Interviewer: The starting design is a nanobody against a DUF1289 domain-containing protein from Comamonas.

The target: MSCPLPPDALLDKARTVLGQGLLDAHAVEAPPSPCISVCRMDDDRSHCVGCLRTLDELRQWGKSDAATQRQIWGAVLQRCGMAQPTL

The nanobody: QVQLQESGGGLVQAGGSLRLSCAASGSLDNIFLTDWDRQAPGKQRELVATIDDDGSTKYADSVKGRFTISRDNAKNTVYLQMNSLKPEDTAVYYCNADEHQPDGSLEQYWGQGTQVTVSS

Modelled complex:
């Protein structure tokens, strides 16, 4: 059981979303999803190889509020070795 | 969106075989995973078998070697071939599918279930 290495496209999207302040605690606008159009699970079916979300996170995204979406992003950032802004 | 209909359940003696079908209506072009789950009386629902869009499969340990999941993309149907059935396999079997959404999320759809009863 291991998390896949983050693709460069995911890292670029993460930096953009962070730079836009969309993951700040006071953000009004919901963040875009981590999706980079690479929709494949790893061999253990633990994480998407493109966006590094778990299957549960993928299933919850569309029915989650913005606060929960930012929490999912926080998990993705951790998997990418990046820090989420302090909430 | 996608509607799922299970069929193929019934009563069978131990050692027998059944094939369950999960026929989808609507578009299947965006289906990511299809699962068969089961729920026996007094037990929690459990994953039995899964197949992804590239044909990779995974099985619960309790059914490995006896059950086979497969997909026919032309017929928009996923099958569960159940061989060497045991009374412990008695349950309602549900198929479910995860559909890709434009925002990169998955939306999960469930069928109504089909009863499988294995007599000793």

Numbering is sequential along each chain, without an antibody scheme. How does it sit?

Designer: Its CDR1 lies against target C39, R40, M41 and L55, and CDR2 meets target R45. CDR3 reaches target loop residues S33, C39 and R53 and helical residues L58, R59 and W61. Every structure and binding outcome here is a computer prediction, not a measurement.

Interviewer: Each step is compared with the incumbent, the best design so far. Binder D35 forms a salt bridge with target R59. In CDR3, L106 rests against target L58 and R59, with a backbone-to-backbone hydrogen bond to that L58. After D35R+L106V, is binding more or less avid?

Designer: Less avid, the predictions suggest, and no reliable pose emerges. Arginine may repel R59, and valine has less reach than leucine. Either could be responsible.

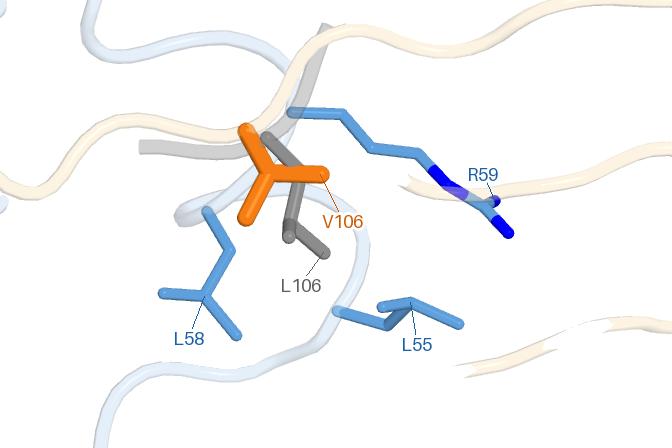
L106V beside target L55, L58 and R59, with the old side chain gray, the new one orange and target residues blue. The close-ups each come from a single predicted structure, whose polar contacts are dashed; the text goes by what most predictions agree on, which may be fewer bonds.

Interviewer: Binder D98, in CDR3, also forms a salt bridge with target R59. Briefly: D98H+L106V and binding?

Designer: They impair it, by prediction, leaving the pose uncertain. Histidine gives up the negative charge, but the shared valine could explain both results.

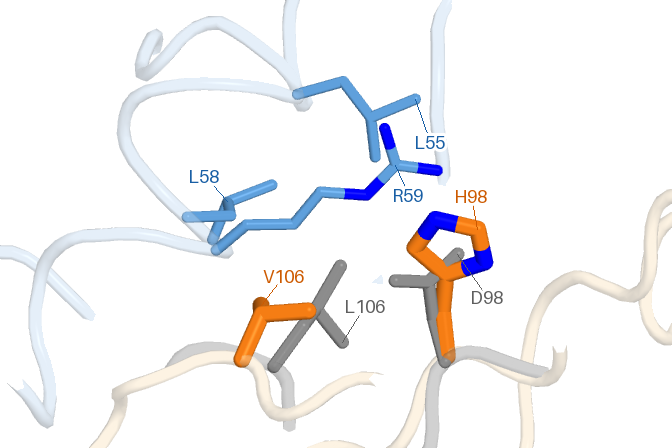
D98H+L106V laid onto the earlier pose, near target L55, L58 and R59.

Interviewer: In CDR2, D52 lies against target R45 in a salt bridge, and S56 has a backbone hydrogen bond to it. How would D52G+S56H change the interaction?

Designer: It likely wouldn't change the predicted binding, so the incumbent stays. Neither new residue keeps a steady contact, which suggests those links to R45 are dispensable.

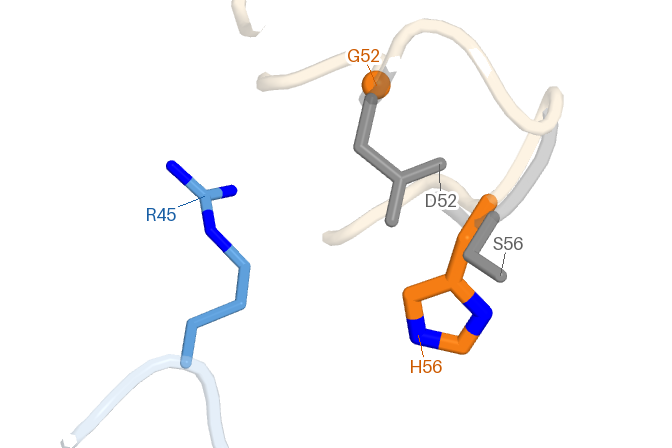
D52G+S56H near target R45.

Interviewer: Imagine a version differing only by D52T+L106G, changing that R45 partner and the leucine against the target's helix. How would affinity compare?

Designer: Lower predicted affinity, without a dependable pose. Since D52 seems expendable, I suspect the glycine, which removes the packing side chain and may loosen the backbone.

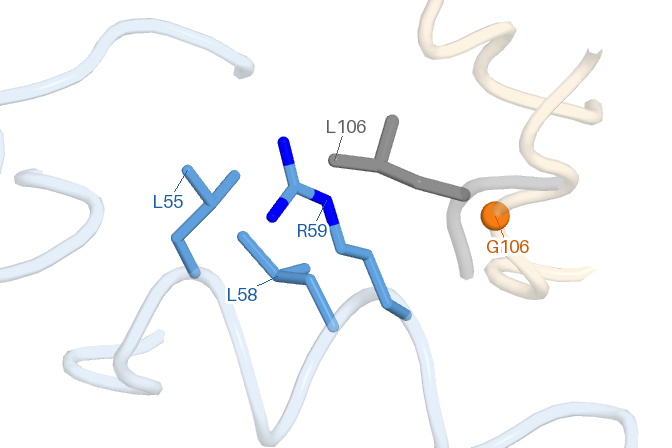
L106G laid onto the earlier pose, beside target L55, L58 and R59.

Interviewer: In CDR1, F32 rests on target C39, R40 and M41. Changing it along with the helix-facing leucine, does F32D+L106E bind more or less avidly?

Designer: Less avidly in the model, which settles on no pose. Nearby arginines might welcome acids, but charge probably cannot substitute for nonpolar packing.

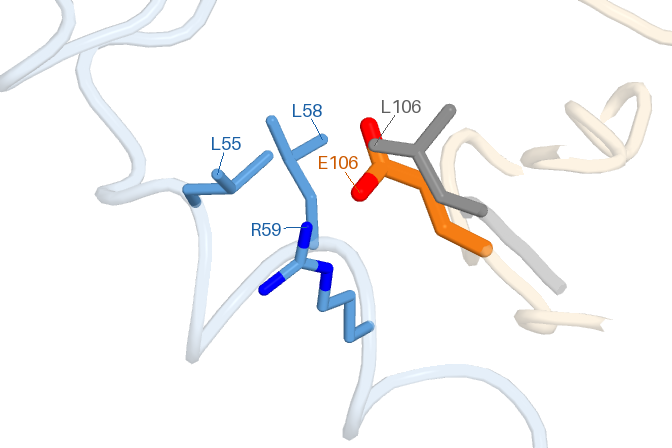
L106E laid onto the earlier pose, beside target L55, L58 and R59.

Interviewer: At those same two packing positions, F32Y+L106R and binding?

Designer: Predicted to impair it, with no trustworthy pose. Tyrosine adds only a hydroxyl, while arginine brings positive charge toward target R59. The latter looks more disruptive, though neither is tried alone.

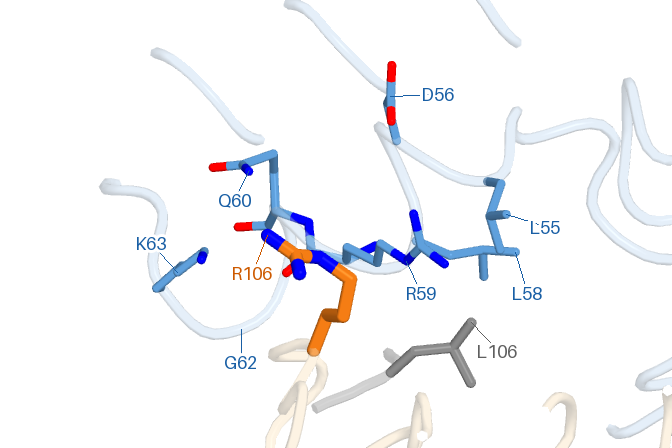
L106R laid onto the earlier pose, amid target residues including D56, L58, R59 and K63.

Interviewer: Binder D103, in CDR3, has a backbone hydrogen bond to target S33. How would D103L+L106Y, again replacing the helix-facing leucine, change the interaction?

Designer: It would weaken the modelled interaction, and the placement is unresolved. Tyrosine may be too bulky against the helix, or losing aspartate may reshape the loop.

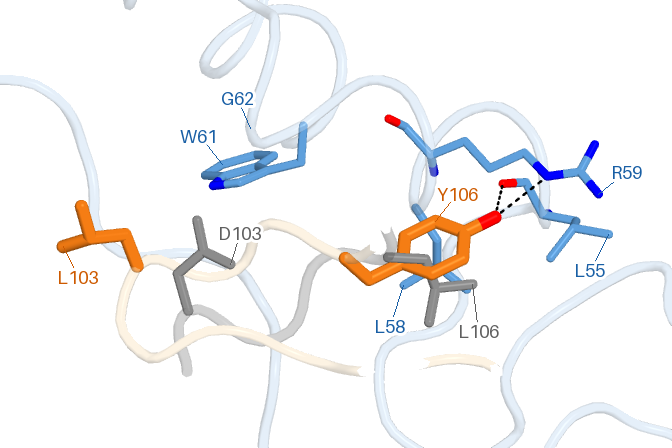
D103L+L106Y near target L55, L58, R59, W61 and G62.

Interviewer: In CDR3, G104 has a backbone hydrogen bond to target R53, and Q108 leans on target R59. How would a version with G104S+Q108E compare?

Designer: Comparable predicted affinity, so it isn't kept. S104 retains the bond and touches target C35, while E108 adds a salt bridge to its R59 contact. However, binder D52 stops packing against R45 and D103 loses its bond to S33, perhaps cancelling the gains.

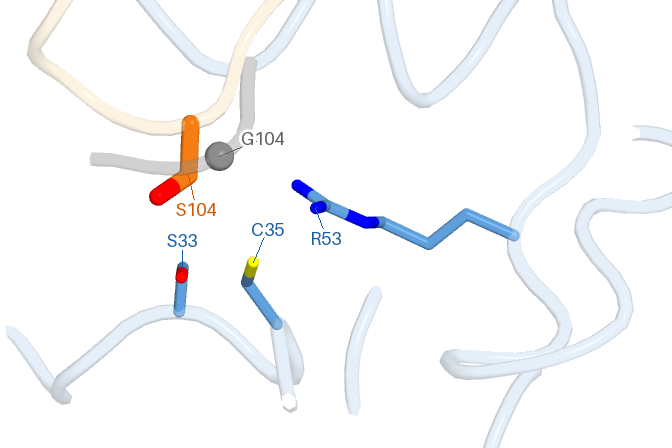
G104S beside target S33, C35 and R53.

Interviewer: Take the phenylalanine over target C39 to M41 and the glutamine on R59. After F32S+Q108R, more or less avid?

Designer: Less avid, the model suggests, and it cannot place the binder reliably. Serine offers little nonpolar surface, and arginine may repel R59. Both could contribute.

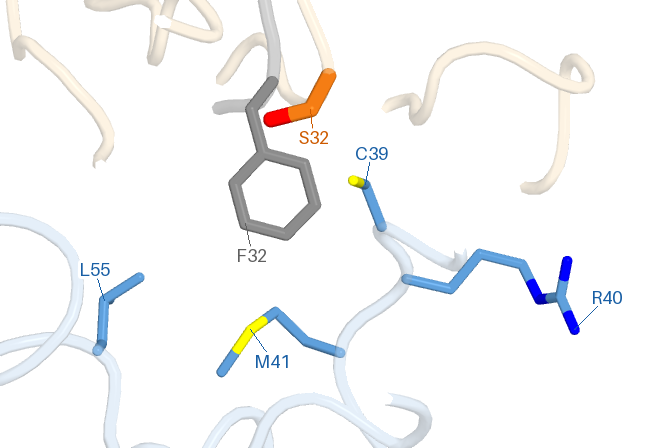
F32S beside target C39, R40, M41 and L55.

Interviewer: Binder H100, in CDR3, touches target C39, as F32 does. Briefly: F32L+H100N and binding?

Designer: They improve predicted binding, giving a new incumbent. L32 packs only against target M41, and N100 just grazes C39. Smaller side chains may fit this loop better while leucine preserves nonpolar contact, but the contacts alone don't explain the gain or assign credit.

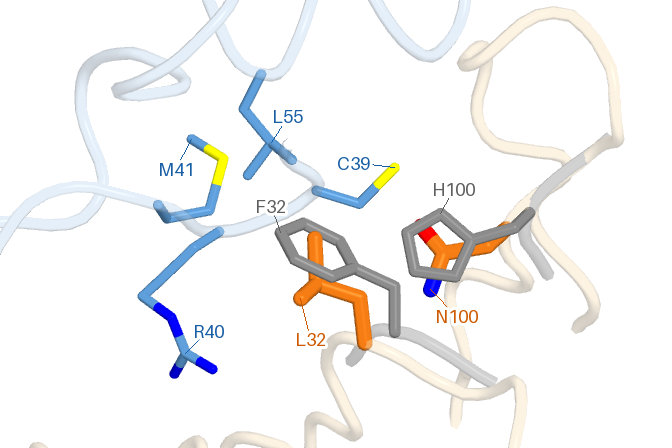
F32L+H100N near target C39, R40, M41 and L55.

Interviewer: In CDR2, D54 has no steady contact, and S56 has its backbone bond to target R45. How would D54G+S56G change things?

Designer: Predicted binding likely wouldn't change, and the incumbent stands. G54 makes no lasting contact either, and G56 keeps the bond, which needs no serine side chain.

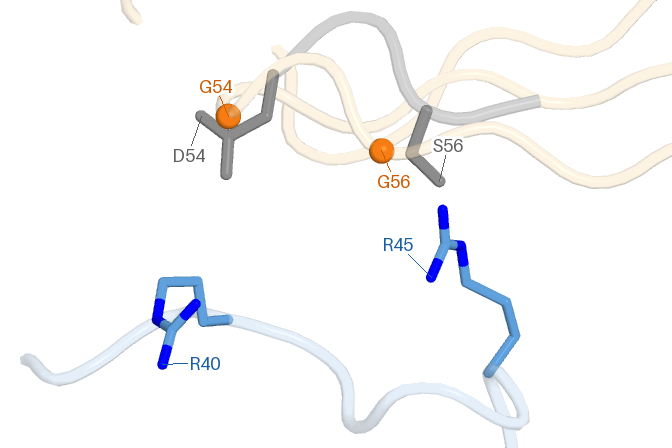
D54G+S56G near target R40 and R45.

Interviewer: Binder L33, in CDR1, lies against target R45 and L55, while N96, in CDR3, brushes R59. How would a version with L33I+N96D compare?

Designer: Lower predicted affinity. I33 keeps the same partners, and D96 finds no steady one. Binder D35 gains a salt bridge to R45 and N100 settles against C39, but D52's packing and S56's bond to R45 disappear. Rearrangement around that arginine may be the cost.

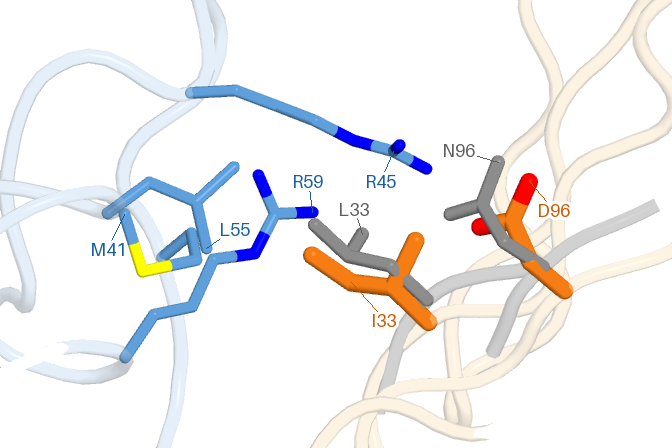
L33I+N96D near target M41, R45, L55 and R59.

Interviewer: Binder D53, in CDR2, has no regular partner, and S105, in CDR3, sits against target W61. After D53S+S105I, more or less avid?

Designer: Less avid by prediction, with no convincing pose. Isoleucine might seem suited to tryptophan, but its branching may crowd the site. An indirect effect of D53S remains possible.

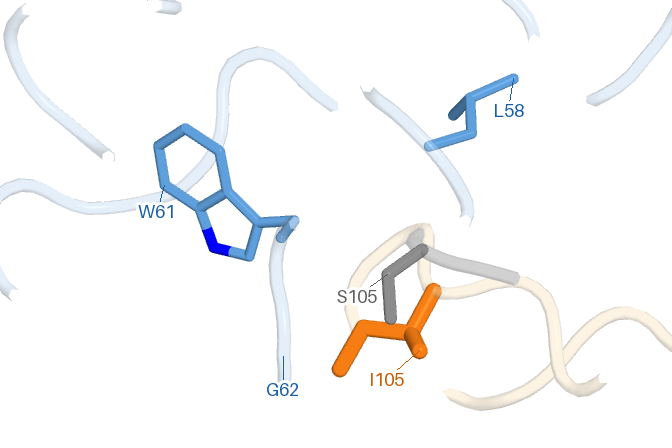
S105I beside target L58, W61 and G62.

Interviewer: In CDR2, D54 still lacks a steady contact, and K58 lies against target R45. D54R+K58L and binding?

Designer: They improve it in the model and join the incumbent. R54 packs against target R40 despite their like charges, binder L58 rests on target D44, and binder D52 loses its contacts with R45. Removing lysine's charge beside R45 may help, as may the new packing, but neither replacement is isolated.

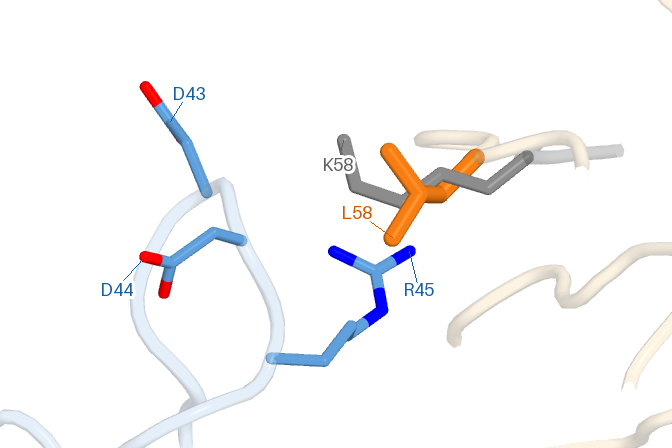
K58L beside target D43, D44 and R45.

Interviewer: How would L58Y alone, replacing that binder leucine on target D44, change the interaction?

Designer: It would weaken predicted binding. Tyrosine loses the D44 contact and only skims R45. Compact leucine probably fits here better than either a rigid ring or a charged lysine.

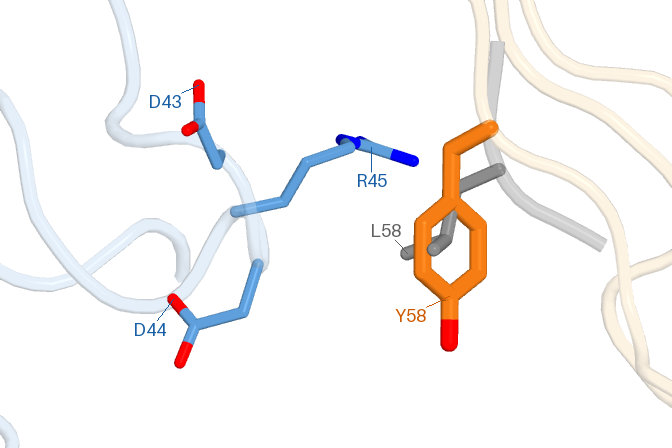
L58Y beside target D43, D44 and R45.

Interviewer: Imagine only S105K, replacing the serine against target W61. How would affinity compare?

Designer: Far lower predicted affinity. Lysine still touches W61 and also reaches target G62, so extra contact is no guarantee. Its length or charge may be poorly accommodated. Together with the isoleucine result, this suggests a site for something small.

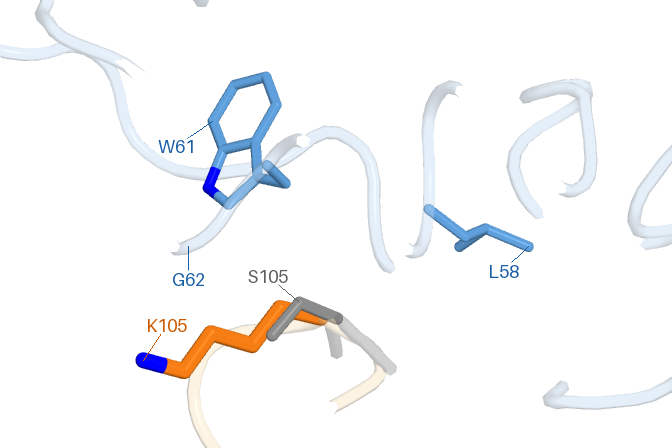
S105K beside target L58, W61 and G62.

Interviewer: In CDR2, T50 packs against target R45. After T50S, more or less avid?

Designer: More avid, the predictions suggest, so it is kept. S50 hydrogen-bonds to R45, and binder L32 regains a contact with M41 that had lapsed. Dropping threonine's methyl may let the hydroxyl approach the arginine more easily.

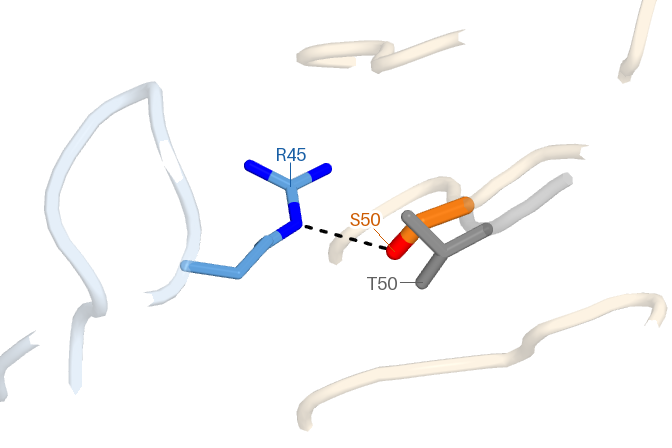
T50S beside target R45.

Interviewer: Which design comes out best overall?

Designer: The one carrying F32L+T50S+D54R+K58L+H100N. Its predicted binding is far better than the starting design's, though the modelled interface is only moderately certain.

Its sequence: QVQLQESGGGLVQAGGSLRLSCAASGSLDNILLTDWDRQAPGKQRELVASIDDRGSTLYADSVKGRFTISRDNAKNTVYLQMNSLKPEDTAVYYCNADENQPDGSLEQYWGQGTQVTVSS

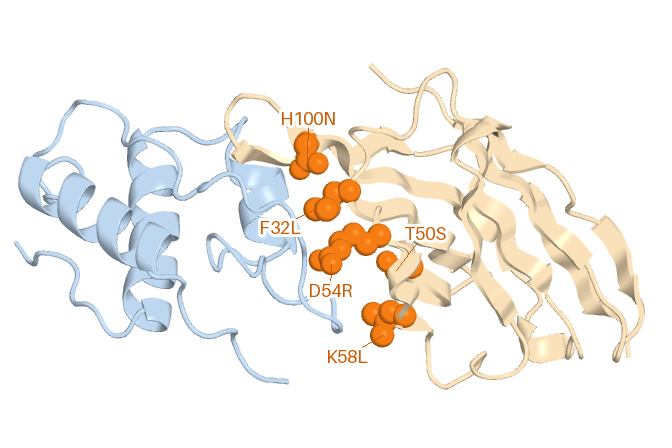
The final complex, with the target pale blue, the binder pale orange and side chains that differ from the start as orange spheres.

Interviewer: So what does this target want from a binder?

Designer: The predictions favor compact side chains along its loop from C39 to R45. Binder leucines at 32 and 33 cover target M41, with L33 also reaching R45 and L55, and binder N100 meets C39. Around target R45, they favor a small hydrogen-bonding serine at binder 50 and leucine at 58, against D44 and R45. Binder R54 is accommodated beside target R40, while D52's salt bridge appears optional.

Along the target's helical surface, they favor keeping CDR3's small S105 against W61, L106 against L58 and R59, and acidic D98 paired with R59. Binder D103 and G104 add backbone hydrogen bonds to target S33 and R53. Every variant replacing L106 fares worse, though each carries a second replacement.

The clearest things to avoid are lysine at binder 105 and tyrosine at 58. With less certainty, the predictions also discourage other bulky residues at 105, polar residues at 32, and new positive charges facing target R59.